A phenylalanine on one of the target's helices marked the site studied here, with leucine and alanine side chains nearby and charged residues around the margins. The target was a restriction endonuclease from an uncultured Caudovirales phage, possibly a single domain of it, and the binder was a 65-residue miniprotein.

Target sequence: MFKKFDITDSMFQNASLKAAALGVRPNSITSGQGNIVGFLGEEVARLALDGIEKNSFEHDLLLQDGRSIEVKTQKLKYEPKPHFTCYVSAFNPRQVCDYYCFVGVDASYKKGWYLGVYPKREYMQKATFLKAGDNYPGSVHKVKANCYTMKLGDLLQQP

Starting binder: MVDIPPDYELESVESLNDPDTEAGRLARAILANSDVAVIPARDDIILVLTKDDGNYRLYTYRRRR

Predicted complex (target, then binder):
């Protein structure tokens, strides 16, 4: 199914330090938690794809052959299933990449899952557009920002 | 000084003095203008990063069970 990774203490510490460096909020005990998930997802994607870190603060990786990856991480309450969805925000068009890579991270920050990849152009053509304020299909949860969604089972397992 | 909640205990202390490691570089960036940073990394973990006389240390506090 989806490949599972243990999030090591080293991965967690590095992600936490990156989140802190991005925020630059010394002596605040209540800040920083929201940024960690993306950095953890980047670590999982790097391991899953044997990638090279390109720009960690933008969650960019390179494949060994030079193709570029933008990592999209989502927090998961449950082990991922093929009928779950992944998301790309419609808001940020500036980043150019060859592929999206989707990663899940559990709420305890101890496990991550490589969910798959998709070529960016094809993703934007095939994904379902959801408008901010709409409900996700079959859910009471509201879409927070315009986004493009796909089922996890429709993702590619290799770029 | 740093006020750690009383239900947290010190679990580990690590040196981040090596500037060639990613953690060492991040520590220097975080503490460029301060000697202490408190990082609430997880509901049950608080990290405290300190700089003292050129020594960078990372303290991990975990909530008691």
């Amino acid at each position: 199914m989806f490949k599972k990774f243990d999030i090591t203490d080293s991965m967690f510490q590095n992600a936490s330090l990156k989140a802190a460096a991005l925020g630059v909020r010394p002596n605040s005990i209540t800040s920083g938690q929201g940024n960690i998930v993306g950095f953890l997802g980047e670590e999982v994607a790097r391991l899953a794809l044997d990638g090279i870190e390109k720009n960690s603060f933008e969650h960019d990786l390179l494949l060994q052959d030079g193709r570029s990856i933008e990592v999209k991480t989502q927090k998961l309450k449950y082990e991922p299933k093929p009928h779950f969805t992944c998301y790309v925000s419609a808001f940020n068009p500036r980043q150019v990449c060859d592929y999206y890579c989707f990663v899940g991270v559990d709420a305890s920050y101890k496990k991550g899952w490589y969910l798959g990849v998709y070529p960016k152009r094809e993703y934007m053509q095939k994904a379902t557009f959801l408008k901010a304020g709409d409900n996700y299909p079959g859910s009471v949860h509201k879409v927070k920002a315009n986004c493009y969604t796909m089922k996890l089972g429709d993702l590619l397992q290799q770029p | 000084m740093v006020d750690i909640p009383p239900d947290y205990e010190l679990e580990s202390v690590e040196s981040l003095n090596d500037p060639d490691t990613e953690a060492g570089r991040l520590a220097r960036a975080i503490l460029a203008n301060s000697d202490v940073a408190v990082i609430p990394a997880r509901d049950d973990i608080i990290l405290v990063l300190t700089k003292d006389d050129g020594n960078y240390r990372l303290y991990t506090y975990r909530r008691r069970r």

All structures and binding effects below were computed estimates, which experiments would have to confirm.

In the starting model, the binder's Ala41, Arg42 and Ile45 surrounded that phenylalanine, Phe12. The binder's helix and its Ile39 covered the target's stretch from Leu17 to Ala21. Each mutant was built on and compared with the reference, meaning the best design up to that point.

## Mutant 1: A29E

Ala29, in the binder's helix, had no lasting contact with the target. A29E was predicted to stabilize the complex, and the mutant became the reference. Glu29 lay against the target's Ala21, so the longer side chain probably bridged a gap while keeping a polar tip suited to the edge of the interface.

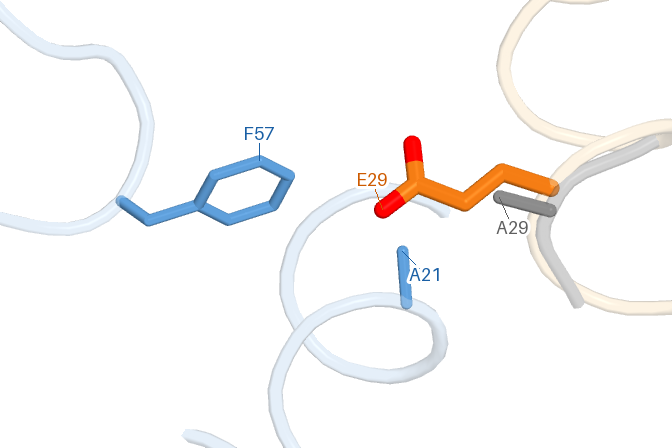
A29E near the target's Ala21 and Phe57, with the old side chain in gray, the new one in orange and target residues in blue. Dashes in these pictures mark polar contacts in a single prediction; some don't hold up in repeat predictions, and the text doesn't count them.

## Mutant 2: E29I

E29I replaced the glutamate resting on the target's Ala21. The variant's predicted affinity decreased, and Glu29 stayed. Ile29 still touched Ala21 and, along with the binder's Leu26, reached the target's Phe57, but the binder's Glu22 lost its salt bridge to Lys18. A branched hydrophobic residue may have suited this edge less well than a flexible, charged one.

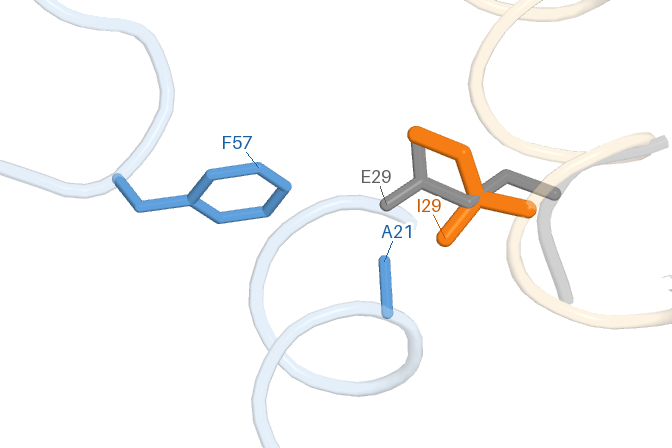
E29I beside the target's Ala21 and Phe57.

## Mutant 3: A37V

A37V enlarged a residue in the binder's second strand that made no regular target contact. In predicted binding it was about level with the reference, and it was not kept. Val37 found no partner either, and a new backbone hydrogen bond from the binder's Pro40 to the target's Gln33 brought no evident benefit.

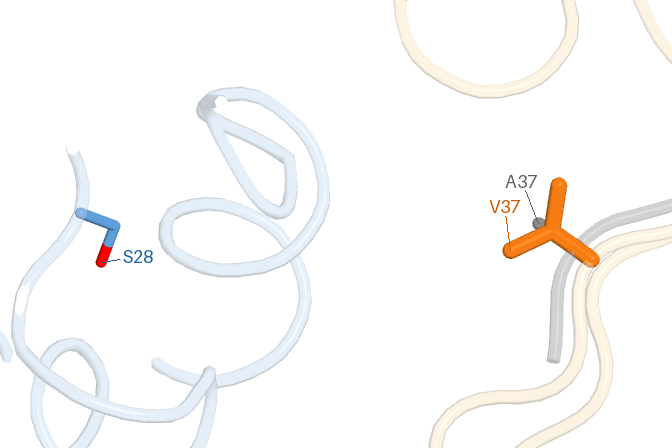
A37V with the target's Ser28.

## Mutant 4: A23V

Ala23, in the binder's helix, only grazed the target's Asn14 and Leu17. With A23V, the binder was expected to bind much as before, so alanine remained. Val23 did pack against Leu17, but the binder's Leu26 and Ile30 already covered that residue, perhaps leaving little to gain.

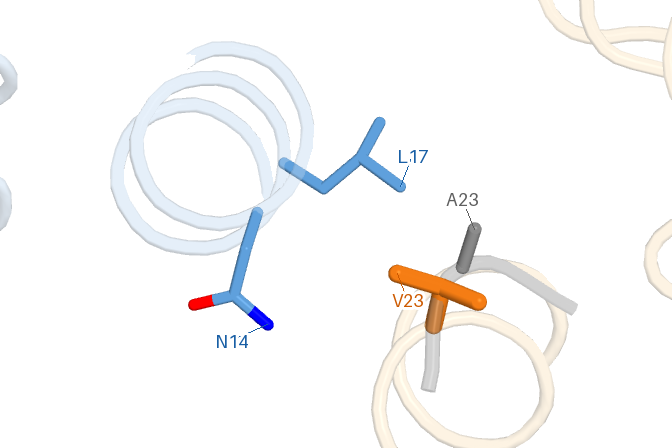
A23V next to the target's Asn14 and Leu17.

## Mutant 5: I39V

I39V shortened a side chain in the binder's second strand that rested on the target's Ala20. The modelled complex was destabilized, and Ile39 was retained. Val39 still met Ala20, and the binder's Leu49 now reached the target's Leu17. Valine has one carbon fewer and probably filled the space over the small alanine less completely.

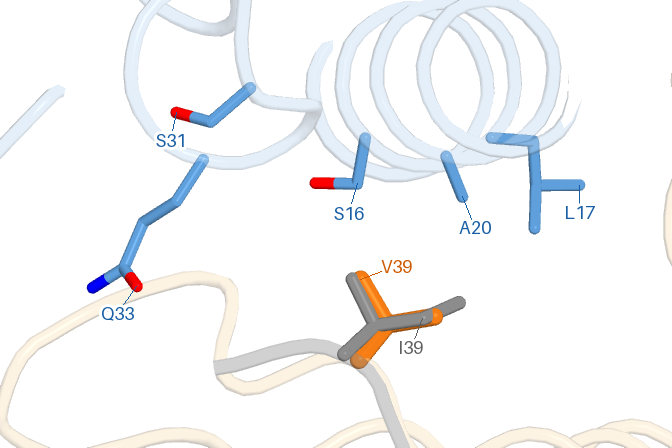
I39V among the target's Ser16, Leu17, Ala20, Ser31 and Gln33.

## Mutant 6: R42H+L49Y

The binder's loop residue Arg42 lay against the target's Ser108 and Tyr109 and hydrogen-bonded to the Ser108 backbone, while Leu49, in the third strand, brushed the target's Leu17. Predicted affinity fell sharply with R42H+L49Y, and the pair was discarded. No reliable binding arrangement emerged. Histidine may have been too short or tyrosine too bulky, but their effects could not be separated.

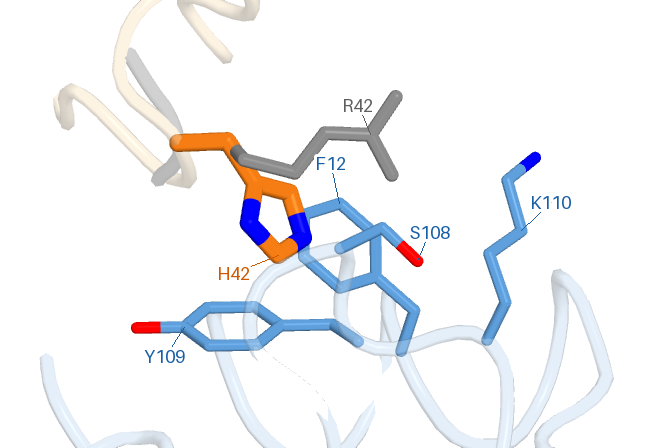
R42H, with the variant laid onto the earlier design's pose, near the target's Phe12, Ser108, Tyr109 and Lys110.

## Mutant 7: R42E

R42E alone reversed the charge of the binder residue touching the target's Ser108 and Tyr109. It was a large predicted regression from the reference, which kept Arg42. The binder could no longer be placed with confidence. Glutamate is shorter and cannot donate a hydrogen bond to a backbone carbonyl, so reach, hydrogen bonding and charge could all have mattered.

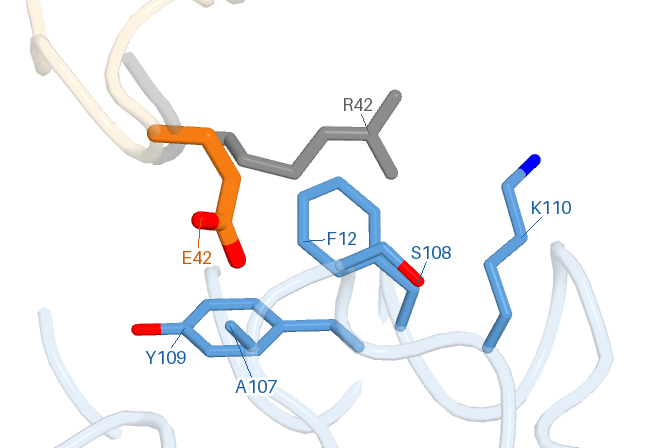
R42E, superimposed on the earlier design's pose, with the target's Phe12 and Ala107 through Lys110.

## Mutant 8: I30Y+N33E

The binder's helical Ile30 covered the target's Leu17, Ala20 and Ala21, whereas its loop residue Asn33 had no consistent partner. I30Y+N33E was predicted to make binding much worse and was dropped. The model gave no trustworthy placement. A tyrosine ring could have crowded this close-fitting patch, although the added glutamate could not be ruled out.

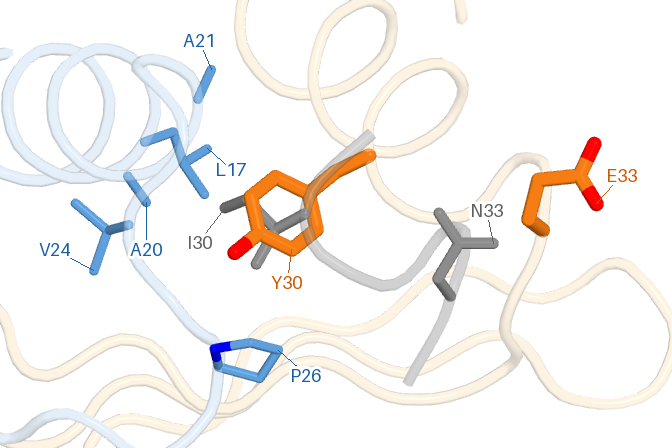
I30Y+N33E with the target's Leu17, Ala20, Ala21, Val24 and Pro26.

## Mutant 9: E22T

Glu22, in the binder's helix, formed a salt bridge with the target's Lys18 but also sat near the like-charged Glu53. E22T left the computed stability of the complex about unchanged and was not adopted. Thr22 packed against the target's Asn14, and the binder's Glu29 left Ala21. Giving up an attraction and a repulsion together may have roughly balanced out.

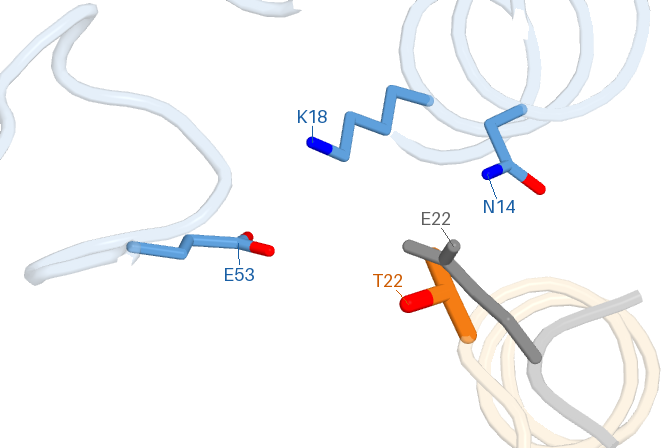
E22T near the target's Asn14, Lys18 and Glu53.

## Mutant 10: N33S+P40V

N33S+P40V altered two binder loop residues: Asn33, which made no stable target contact, and Pro40, which skimmed the target's Gln33. The variant's expected affinity dropped steeply, and the reference stood. Its position on the target was uncertain, and the sparse original contacts did not explain the loss. Proline's backbone restraint may have mattered, but neither mutation was tested alone.

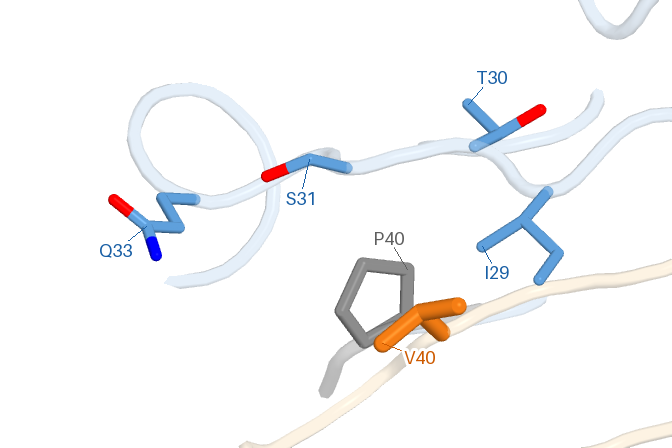
P40V beside the target's Ile29, Thr30, Ser31 and Gln33.

## Mutant 11: E22Y

E22Y put an aromatic ring in place of the binder glutamate lying near the target's Lys18 and Glu53. The prediction put it far behind the reference, so Glu22 stayed. No convincing complex was obtained. Because threonine had been tolerated without the salt bridge, tyrosine's bulk was a likelier cause than the missing charge.

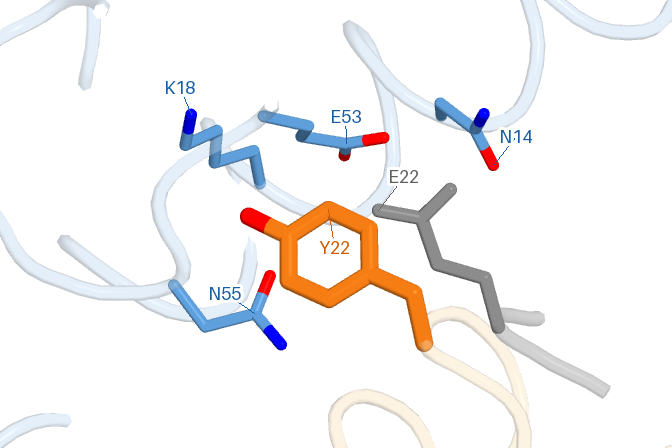
E22Y with the target's Asn14, Lys18, Glu53 and Asn55.

## Mutant 12: V38S+A41G

Val38, in the binder's second strand, had no persistent target contact, and the loop residue Ala41 pressed on the target's Phe12. V38S+A41G was predicted to make the binder bind better, and it became the reference. Ser38 also lacked a partner, and Gly41 only brushed the target's Phe12, Gln33 and Tyr109.

Elsewhere, the binder's Ile39 gained contact with the target's Ser16, and Glu22 hydrogen-bonded to Ser56. The binder's Glu14 and Arg42 lost their hydrogen bonds to Gln13 and Ser108, respectively, and its Glu11 came near the like-charged Asp9. The smaller residues may have let the binder settle differently, though this comparison could credit neither individually.

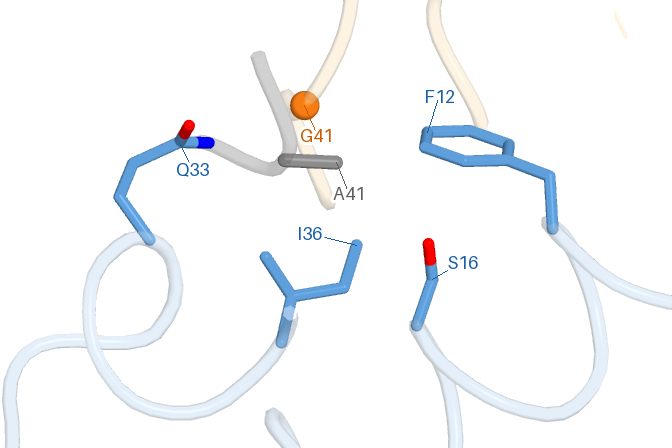
A41G among the target's Phe12, Ser16, Gln33 and Ile36.

## Mutant 13: L26I+R42K

The binder's helical Leu26 lay on the target's Leu17 and Lys18. Its Arg42 now formed a salt bridge with the target's Asp9 and packed against Phe12, Tyr109 and the like-charged Lys110. L26I+R42K strongly destabilized the modelled complex and was rejected. No dependable pose remained. Lysine keeps the charge but lacks arginine's flat guanidinium group, and isoleucine branches closer to the backbone than leucine, so either could have spoiled the fit.

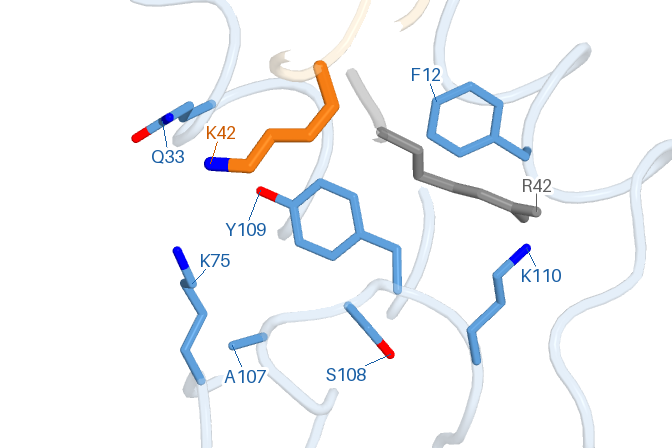
R42K with the target's Phe12, Gln33, Lys75 and Ala107 through Lys110.

## Mutant 14: D44N

D44N neutralized a binder loop residue that formed a salt bridge with the target's Lys110. Predicted affinity decreased, and Asp44 was kept. Asn44 held no steady contact, the binder's Arg42 came off the target's Tyr109, and Glu22 lost its bond to Ser56. Hydrogen bonds gained with the target's Ile7, Gln13 and Ser16 did not compensate. Since asparagine nearly matches aspartate in size, the charge was probably what counted.

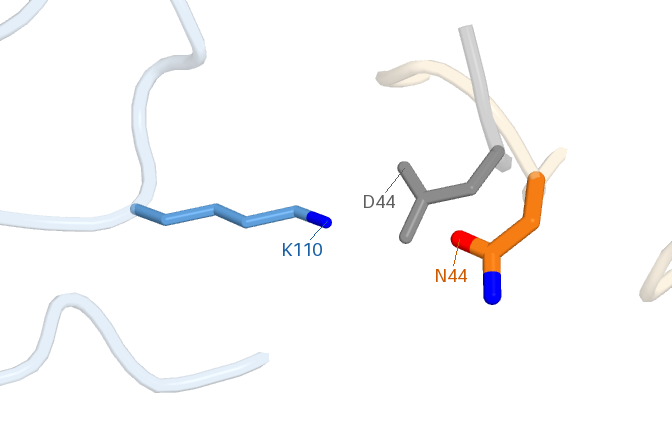
D44N beside the target's Lys110.

## Mutant 15: L26M

L26M changed only the binder leucine covering the target's Leu17 and Lys18. It was a predicted step back from the reference and was set aside. Met26 kept those contacts and extended to the target's Ala21 and Phe57, while the binder's Glu22 packed on Lys18. The wider reach did not explain the decline, though methionine's flexibility may have carried a cost.

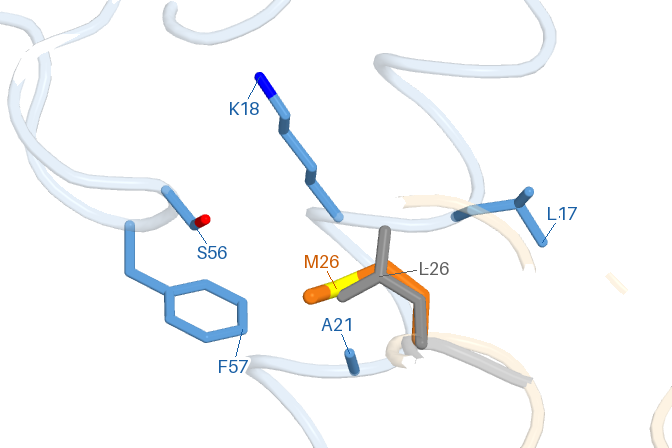
L26M among the target's Leu17, Lys18, Ala21, Ser56 and Phe57.

## Mutant 16: S34A

S34A removed a hydroxyl from a binder loop residue with no sustained target contact. The mutant was expected to bind better and became the reference. Ala34 stayed clear of the target too, but the binder's Ile39 gained contact with Leu17, and Pro40 packed on Ala20 and made a backbone hydrogen bond to Ser16. The effect was presumably indirect, through the positioning of the strand that followed.

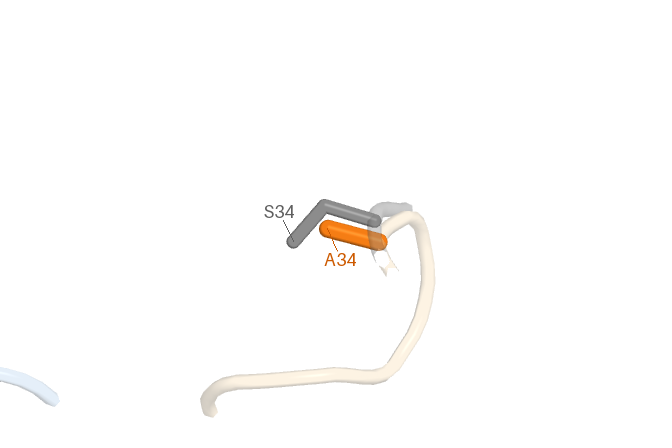
S34A, with no target residue close enough to be drawn.

## Mutant 17: S38V

S38V restored the original valine at a binder strand position where serine had no firm target contact. The computed complex was greatly destabilized, so Ser38 stayed. Val38 made no lasting contact either. The binder's Glu29 regained the target's Ala21, but Ile39 left Leu17, and Pro40 and Glu22 lost their hydrogen bonds to Ser16 and Ser56. This reversal isolated the value of serine in this background, where it probably helped position its neighbors.

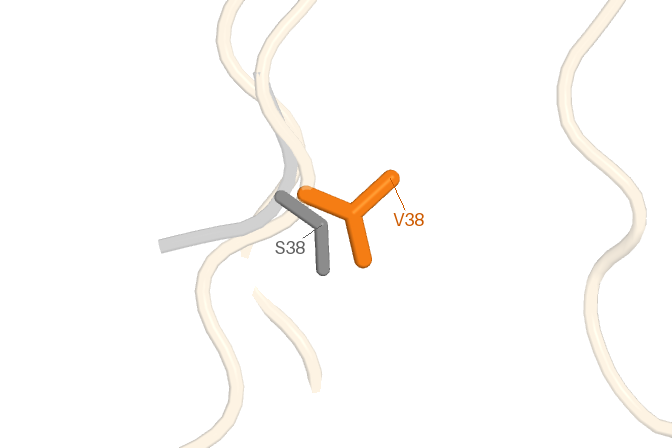
S38V, with no target residue within drawing range.

## Mutant 18: G41A+D52V

The binder's Gly41 lightly touched the target's Phe12, and Asp52, in the third strand, had no regular partner. With G41A+D52V, predicted affinity decreased greatly, and the reference was unchanged. Val52 stayed off the target. The binder's Ala41 and Ile45 packed on Phe12, and Glu14 regained its bond to Gln13, but Ile39 lost Ser16 and Leu17, and Glu22 lost Ser56. The added methyl may have displaced the preceding strand, though D52V could also have been responsible.

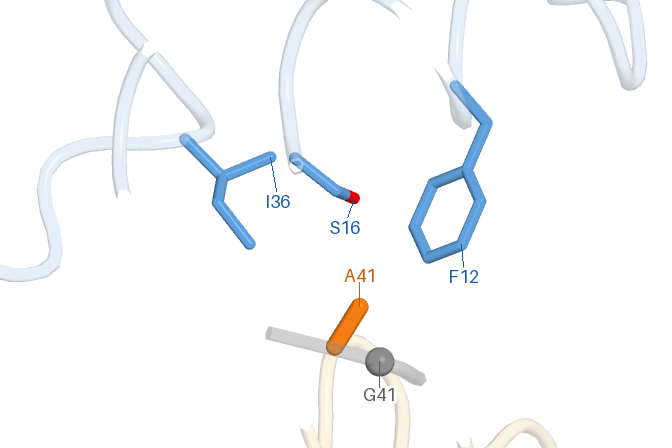
G41A near the target's Phe12, Ser16 and Ile36.

## The resulting design

The best design was mutant 16, carrying A29E+S34A+V38S+A41G. It was predicted to bind far better than the starting binder, with a confidently modelled interface.

Final binder: MVDIPPDYELESVESLNDPDTEAGRLAREILANADVASIPGRDDIILVLTKDDGNYRLYTYRRRR

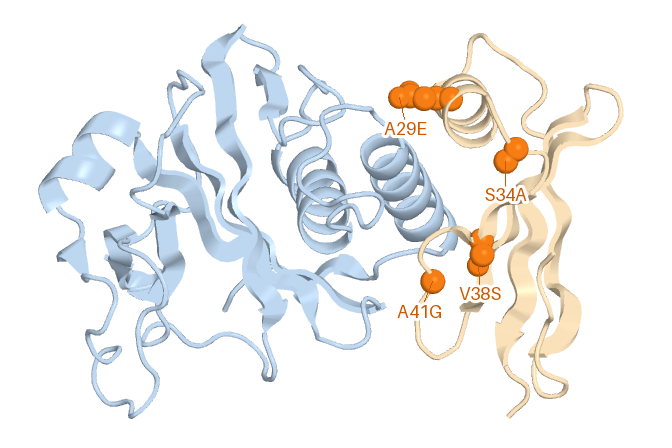
The whole final complex, with the target in pale blue, the binder in pale orange and side chains that differ from the start as orange spheres.

## What the predictions favored

Over the target's Leu17, Ala20 and Ala21, the predictions favored closely fitting aliphatic side chains: the binder's Leu26, Ile30 and Ile39, with Pro40 alongside. Near the target's Phe12, they favored Arg42, which paired with Asp9 and hydrogen-bonded to the Tyr109 backbone, and Asp44 opposite Lys110. The binder's Leu47, Leu58, Thr60 and Arg62 completed the surface facing Asp9, Phe12 and Gln13, but were never varied.

At the margins, the models preferred glutamate at binder position 29, where it ended in a salt bridge with the target's Arg25, and accepted glutamate or threonine at 22. They also favored small residues with little or no target contact: Ala34, Ser38 and, less certainly, Gly41.

The predictions argued against tyrosine at binder position 22, methionine at 26, isoleucine at 29, valine at 38 or 39, charge reversal at 42 and loss of charge at 44. Extra hydrophobic contact was a poor guide on its own, and modelled binding depended more on how well the central side chains sat against the target.